User: The target is a bacterial pyrimidine 5'-nucleotidase.

Target sequence: MEPVWLIDCDNTLYPHDNGLFDRVNSLIVEYMRNEVGIPEGEVDELRLRYWKEYGLTMGGLVREHGVDAEHYLEYVHNLPVGDFLRNDPALREALSSLPGKKIVFTNATAEHAVKIMAGLGIEGVVDDIFDIRFCEMAPKPKPFGYRKALEKLGAEPGRVWFVEDDEKNLDTGRELGMVTVLVGRGEAEGHHSVANLYELPALYAKTKILSREIGPVPSLPLPGLFA

Starting minibinder: SVDVRKLTFPEIVLLGLDLAEKDQPGFKSYIAQLKQLVIDKANSGSGKDLKDAKRLARIIKEFEEFNPALQFMMRVKNGELNQ

Structure prediction before any mutation:
């Protein structure tokens, strides 16, 4: 049965430490201070509270301050993403070698994801984008967007490979029956782990062999078979 | 040295994965031995051996898909594809 790939954009298609998402965070803080008028000393506390209560800072800004979601999204993603990215033929090759559809699944906008994919040289590899608007402003890890994605794809959850840098987002995917992969954050119990996306083809092929001949692939390898 | 005729299917898989990761010349020799085992089982005249030959042939094909993906990953890690 051919897989379907749901792949996060920010901090997943590119490394979490390259500065790109730090710039997005700076624009969020700037928006709260300058466009909303929130005092600087209150910004961090409100961001944490809104993230906990609404899943994203935007949720709180819309609900409690009357912010226009589209104005906010355009503002915080208005940055020169290309300055942080280089064409990556190896990434394009890695993704192209995976069987099945490749879908970007992001809490950001499709426009932001398109700019990132262009900077990396991978537009032709990605079949669709399920962005925050597709999710009707219900961000990961809330299950609504995940269920909408499964329905649109007509896919059993066990066929879906969900690739993410955020363990909480992966927890929801696993609870829904997806195969989950943590990127660039070490290991986490209950999820496959890769250092980067170049490792995905080998992980998929290894998992396929192991699951067919050994059964479901646990996070624990079989020790010392030939020692 | 390992006699592939004595390995169970789980052992065949685990050894092949280990060799691919750690000993490429050993992996290539191992695959050649498994291919010969497929031939021997297919020619034995036993229905069980024919089923085992088909299962083993599928495993070999999957190893031949895994190994290039692994070597790609290793070349990227070593900086060979970004030059």
């Amino acid at each position: 049965m051919e897989p379907v790939w749901l792949i996060d954009c920010d901090n997943t298609l590119y490394p979490h430490d390259n500065g790109l998402f730090d710039r997005v965070n700076s624009l969020i803080v700037e928006y709260m201070r300058n466009e909303v008028g929130i005092p600087e000393g209150e910004v961090d506390e409100l961001r944490l509270r809104y993230w906990k209560e609404y899943g994203l800072t935007m949720g709180g800004l819309v609900r409690e301050h009357g912010v226009d979601a589209e104005h906010y999204l355009e503002y915080v993603h208005n940055l020169p993403v290309g300055d942080f990215l280089r064409n990556d033929p190896a990434l394009r090759e890695a993704l192209s070698s995976l069987p099945g559809k490749k879908i970007v699944f992001t809490n950001a906008t499709a426009e932001h994801a398109v700019k990132i994919m262009a900077g990396l040289g991978i537009e032709g590899v990605v079949d669709d984008i399920f962005d925050i608007r597709f999710c009707e402003m219900a961000p990961k890890p809330k299950p609504f967007g995940y269920r909408k994605a499964l329905e649109k794809l007509g896919a059993e959850p066990g066929r879906v490979w969900f690739v993410e840098d955020d363990e909480k987002n992966l927890d929801t995917g696993r609870e829904l029956g997806m195969v989950t992969v943590l990127v660039g954050r070490g290991e986490a119990e209950g999820h496959h782990s890769v250092a980067n996306l170049y490792e995905l083809p080998a992980l998929y092929a290894k998992t396929k062999i192991l699951s067919r001949e050994i059964g479901p692939v646990p996070s624990l390898p079989l020790p010392g078979l030939f020692a | 040295s390992v006699d592939v005729r004595k390995l169970t299917f789980p052992e065949i898989v685990l050894l092949g994965l280990d060799l691919a990761e750690k000993d490429q010349p050993g992996f290539k020799s191992y695959i050649a031995q498994l291919k010969q085992l497929v031939i021997d089982k297919a020619n034995s005249g036993s229905g069980k051996d024919l089923k085992d030959a088909k299962r083993l042939a599928r495993i070999i094909k999957e190893f031949e898909e895994f190994n290039p993906a692994l070597q790609f990953m290793m070349r990227v890690k070593n900086g060979e594809l970004n030059q």

Expert: All structures and outcomes here are computed predictions, not laboratory measurements.

User: The first mutation is E21F. In the binder's first helix, Glu21 forms a salt bridge with the target's Lys206. What does phenylalanine do there?

Expert: The design is predicted to bind much more weakly. Phe21 rests against the target's Leu225, but it cannot pair with the lysine, and the new nonpolar contact is apparently a poor exchange for the salt bridge. The starting sequence remains the working design.

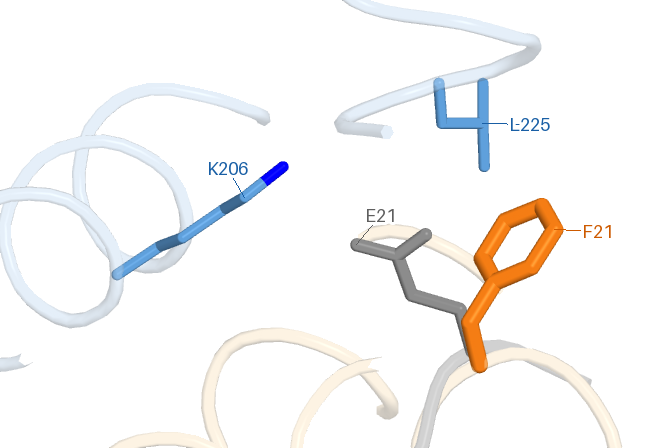
E21F is shown with the target's Lys206 and Leu225, with the old side chain in gray, the new one in orange and target residues in blue. These views use one predicted model apiece and draw its polar contacts as dashes; a bond that most other predictions lack is treated as absent in the text.

User: What about E21K+L70F? Besides changing the partner of Lys206, it replaces Leu70, which sits in the binder's third helix and only grazes the target's Ala202.

Expert: Predicted binding is reduced, so neither mutation is kept. Lys21 puts a positive charge near Lys206, while Phe70 still just brushes Ala202. Repulsion in place of attraction is a plausible cause, although the two mutations cannot be judged separately.

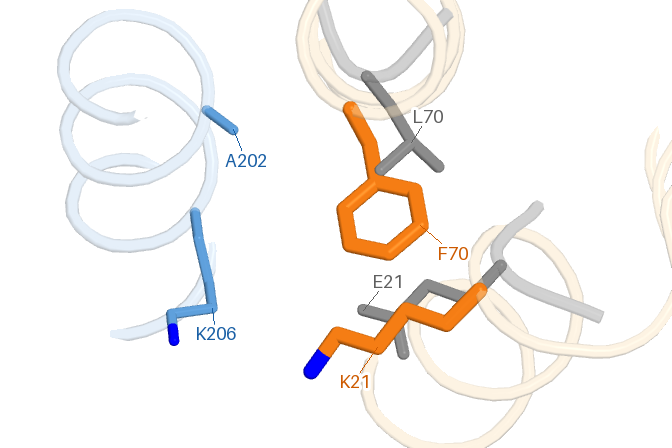
E21K+L70F is shown with the target's Ala202 and Lys206.

User: And L70V alone, at that same glancing contact with the target's Ala202?

Expert: This is computed to be favorable and becomes the working design. Val70 hardly meets Ala202 either, but contacts shift elsewhere. The binder's Arg55 gains a hydrogen bond to the backbone of the target's Glu213, and the binder's Glu62 comes near that residue's like charge. The binder's Val13 trades the target's Ile209 for Ile214, and its Phe63 also leaves Ile209. The smaller side chain may let the binder settle differently, but its own contact does not explain the gain.

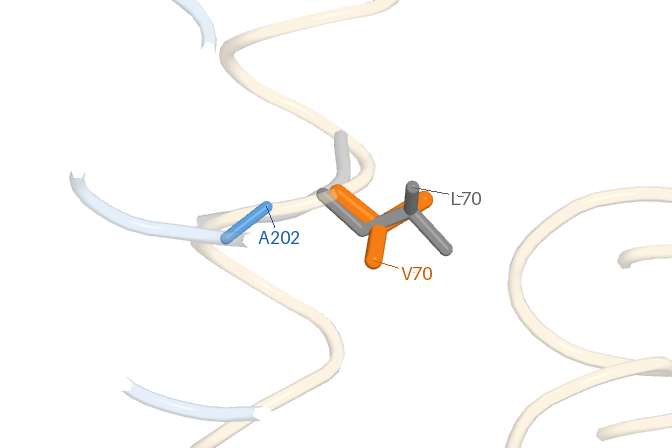
L70V is shown with the target's Ala202.

User: Asn82, in the binder's C-terminal loop, makes a hydrogen bond to the target's Tyr198. How does N82F fare?

Expert: It is expected to be a weaker binder, and Asn82 stays. Phe82 lies against the target's Pro89 instead. Its ring cannot replace the amide's hydrogen bond, which may be worth more than the new contact.

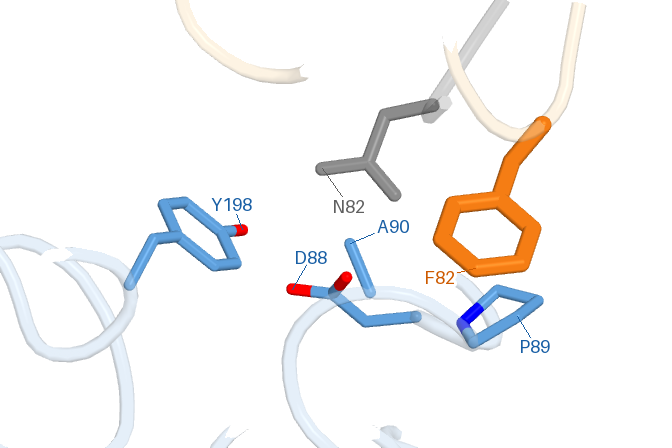
N82F is shown with the target's Asp88, Pro89, Ala90 and Tyr198.

User: Next is F72D. Phe72, in the binder's third helix, nestles among the target's Ala90, Glu93, Ala94 and Tyr198. What happens?

Expert: The design is far less likely to bind, by the model, and is dropped. No reliable bound arrangement emerges, so there are no new contacts to describe. Aspartate would probably leave this largely nonpolar pocket underfilled while bringing a negative charge near Glu93.

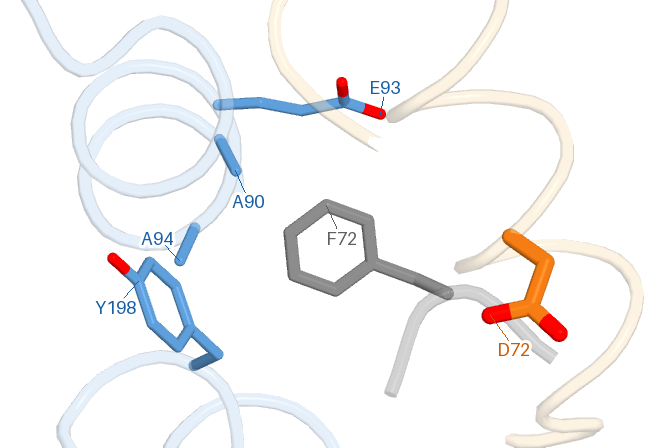
F72D is laid onto the working design's pose beside the target's Ala90, Glu93, Ala94 and Tyr198.

User: What about A42E+M73V? Ala42, in the binder's second helix, has no consistent contact with the target, and Met73, in the third, leans on the target's Glu199.

Expert: Predicted binding is improved, and both mutations enter the working design. Glu42 makes no consistent contact either. Val73 keeps the contact with Glu199 and also touches the target's Phe226, which the binder's Asp18 no longer meets. A compact side chain may fit better at 73, but this pair alone cannot show which mutation helps.

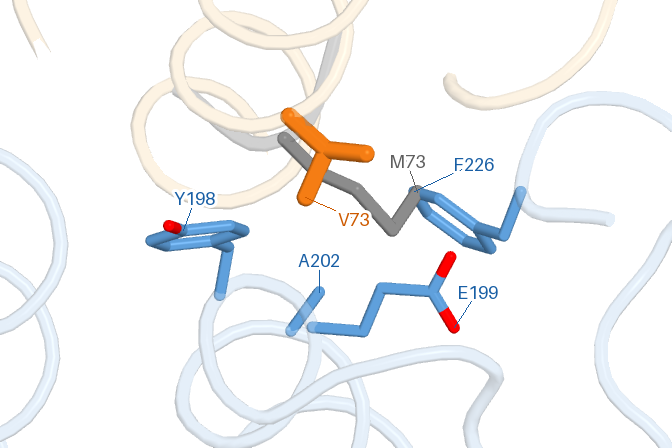
M73V is shown with the target's Tyr198, Glu199, Ala202 and Phe226.

User: Then V73W+Q83D? The binder's Val73 touches the target's Glu199 and Phe226, while Gln83, at the binder's end, has no lasting partner.

Expert: The pair is computed to be strongly unfavorable and is not carried forward. Trp73 spreads over the target's Asn196, Tyr198 and Glu199 and leaves Phe226, which now meets the binder's Leu15. Asp83 finds no partner. Tryptophan may be too bulky here despite its wider reach, though the added charge at 83 could also contribute.

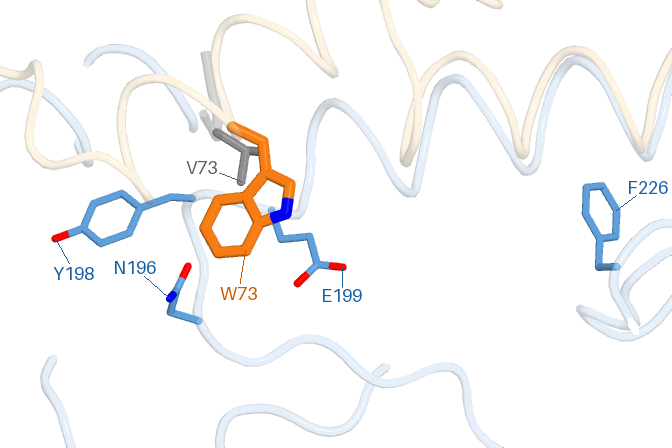
V73W is shown with the target's Asn196, Tyr198, Glu199 and Phe226.

User: R58L+I59P changes neighbors in the binder's third helix. Arg58 forms a salt bridge with the target's Glu213 and lies near the like-charged Arg212, and Ile59 rests on Glu213. What is the result?

Expert: Binding becomes much less likely, by the model, which cannot place the binder with confidence. Leucine cannot make the salt bridge, and proline lacks the backbone NH that a helix needs for its hydrogen bonds. Either could be responsible, and both are discarded.

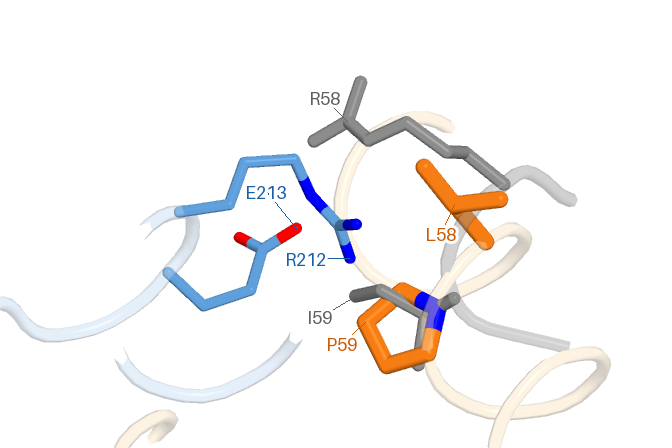
R58L+I59P is shown with the target's Arg212 and Glu213.

User: What if only the binder's Ile59, lying against the target's Glu213, changes, as I59N?

Expert: That is expected to be a much weaker binder, so Ile59 stays. Asn59 still touches Glu213, but the binder's Arg55 loses its hydrogen bond to that residue's backbone, and its Phe66 loses the target's Ile209. The binder's Glu62 moves away from the charge of Glu213, while its Glu11 and Leu14 pick up the target's Pro223 and Leu222, respectively. Asparagine is polar and a poor helix former, so it may support this stretch less well than isoleucine.

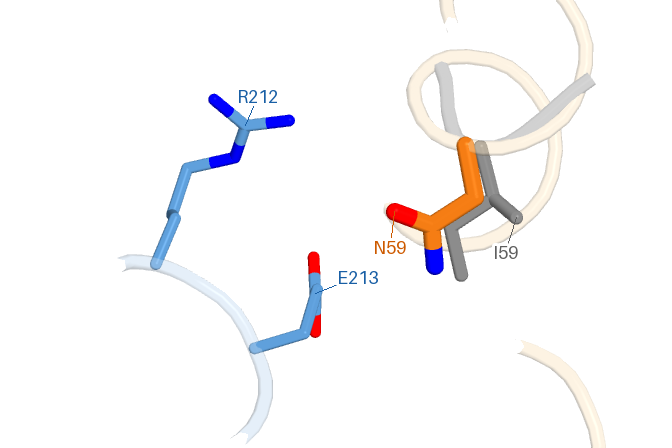
I59N is shown with the target's Arg212 and Glu213.

User: Phe66, midway along the binder's third helix, covers the target's Ala202, Ala205, Lys206 and Ile209. How does F66P do?

Expert: The mutation is computed to be highly unfavorable, with no trustworthy model of the complex, and is set aside. Proline removes a broad nonpolar surface and probably also kinks the helix that carries much of the interface.

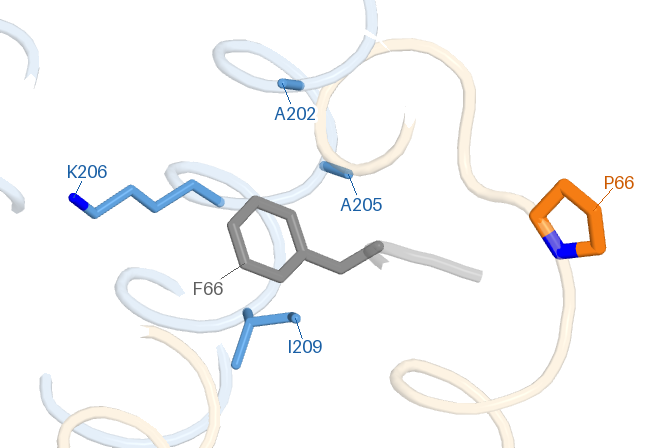
F66P is laid onto the working design's pose beside the target's Ala202, Ala205, Lys206 and Ile209.

User: And F66M+V73N, which replaces that same ring along with the binder's valine next to the target's Glu199 and Phe226?

Expert: Predicted binding is sharply reduced, and the working design is unchanged. Met66 reaches Ala205 and Ile209 but misses Ala202 and Lys206. Asn73 keeps Glu199 but loses Phe226. Methionine seems to cover the patch less fully than a ring, and asparagine may suit the helix poorly, but their shares of the loss are unknown.

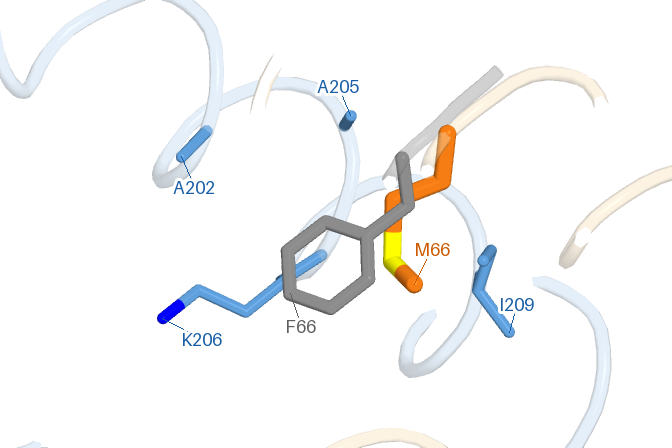
F66M is shown with the target's Ala202, Ala205, Lys206 and Ile209.

User: Arg5 lies in a loop near the binder's N-terminus and has no regular contact with the target. What does R5S do?

Expert: The design is predicted to bind more tightly, so Ser5 joins the working design. The serine has no regular contact either. Elsewhere, the binder's Arg58 is no longer close to the target's Arg212, which may ease repulsion, but the contacts do not explain how position 5 would cause that.

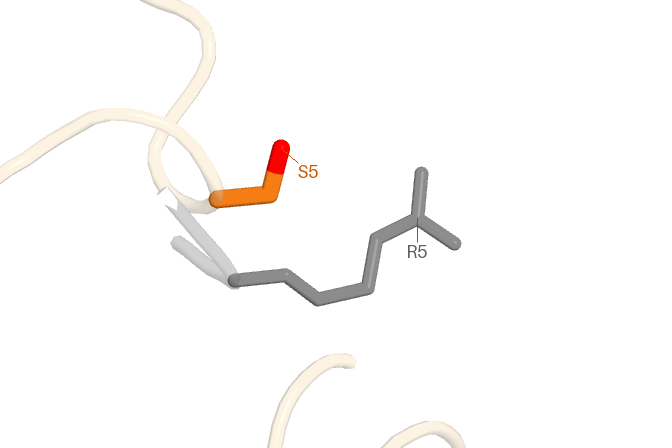
R5S is shown with no target residue near enough to be drawn.

User: How about F72H, for the binder's ring among the target's Ala90, Glu93, Ala94 and Tyr198?

Expert: It is predicted to bind far more weakly, and Phe72 is retained. His72 touches Ala90 and Glu93 and hydrogen-bonds to the backbone of Ala90, but loses Ala94 and Tyr198. Farther off, the binder's Arg58 returns toward the target's Arg212, and its Arg55 loses the hydrogen bond to the target's Glu213 backbone. Together with F72D, this suggests that the pocket needs a large hydrophobic side chain more than a polar partner.

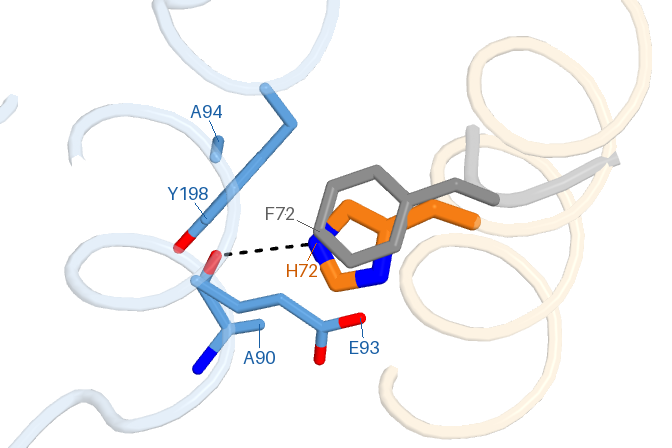
F72H is shown with the target's Ala90, Glu93, Ala94 and Tyr198.

User: In the current working design, the binder's Val73 touches just the target's Glu199. What about V73R?

Expert: A much weaker binder is expected, so the mutation is not kept. Arg73 lies against Glu199 without forming a salt bridge, despite their opposite charges. The binder's Phe66 loses the target's Ile209, and Arg55 and Arg58 shift as they do with F72H. The long side chain may disturb how the whole helix sits.

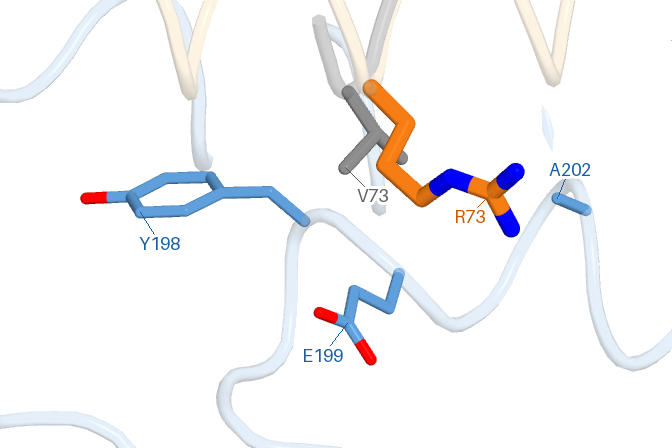
V73R is shown with the target's Tyr198, Glu199 and Ala202.

User: And V73M, which puts the binder's original residue back in place of the valine beside the target's Glu199?

Expert: Predicted binding is reduced, and Val73 stays. Met73 touches the same residue, so the contacts do not explain the difference. This single change does show that the model prefers valine, supporting a role for M73V in the earlier gain. A small nonpolar side chain seems the best fit among those tried.

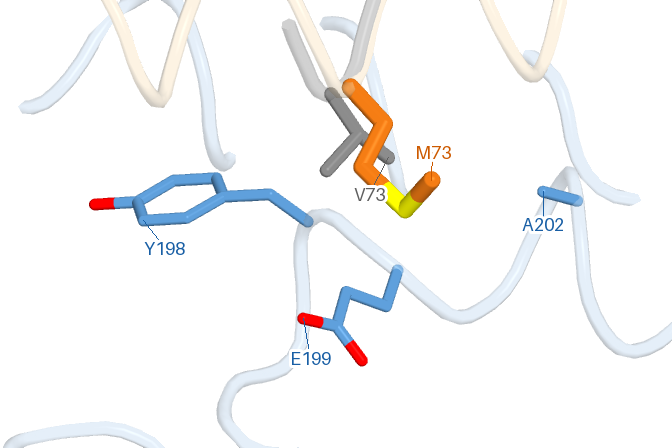
V73M is shown with the target's Tyr198, Glu199 and Ala202.

User: What does E21D do, given the salt bridge between the binder's Glu21 and the target's Lys206?

Expert: The design is less likely to bind, by the model, so Glu21 remains. Asp21 has no steady partner, although the binder's Leu14 gains the target's Leu225. Aspartate keeps the charge but is one carbon shorter, and probably cannot reach the lysine.

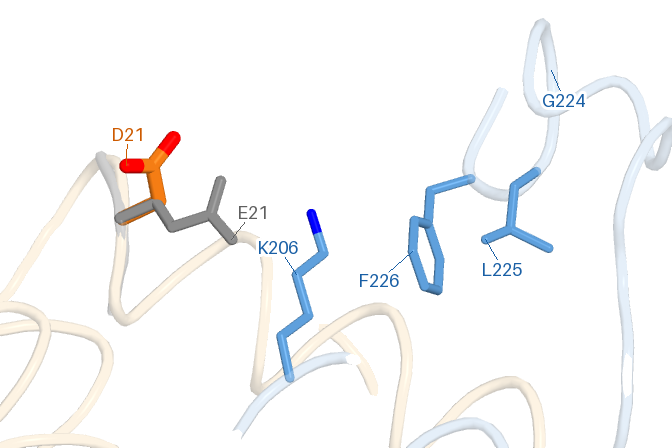
E21D is shown with the target's Lys206, Gly224, Leu225 and Phe226.

User: Which design is best overall, and what does this target want from a binder?

Expert: The best carries R5S+A42E+L70V+M73V. It is predicted to bind much more tightly than the start, and its interface is modelled with confidence.

Final sequence: SVDVSKLTFPEIVLLGLDLAEKDQPGFKSYIAQLKQLVIDKENSGSGKDLKDAKRLARIIKEFEEFNPAVQFVMRVKNGELNQ

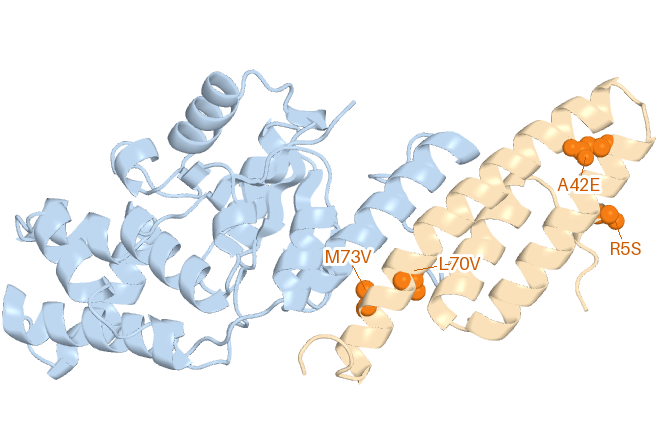
The whole final complex shows the target in pale blue, the binder in pale orange and the side chains that differ from the start as orange spheres.

The predictions favor large hydrophobic rings at two places on the binder's third helix: Phe66 over the target's Ala202, Ala205, Lys206 and Ile209, and Phe72 among Ala90, Glu93, Ala94 and Tyr198. Nearby, they favor compact valines at binder positions 70 and 73. Around the target's Glu213, the preferred design keeps the nonpolar Ile59 and salt bridges from Arg55 and Arg58, while its Glu62 pairs with the target's Arg212.

On the binder's first helix, position 21 appears to need both the charge and the length of glutamate to reach Lys206. Pro10, Val13, Leu14 and Leu17 supply nonpolar contacts along the target's Lys206 to Ile214 stretch, though they are untested. In the binder's loops, the model prefers serine to arginine at 5 and asparagine to phenylalanine at 82.

The predictions argue against proline within the third helix, polar replacements at 59 or 72, long or bulky side chains at 73, and giving up the Lys206 salt bridge for a new nonpolar contact.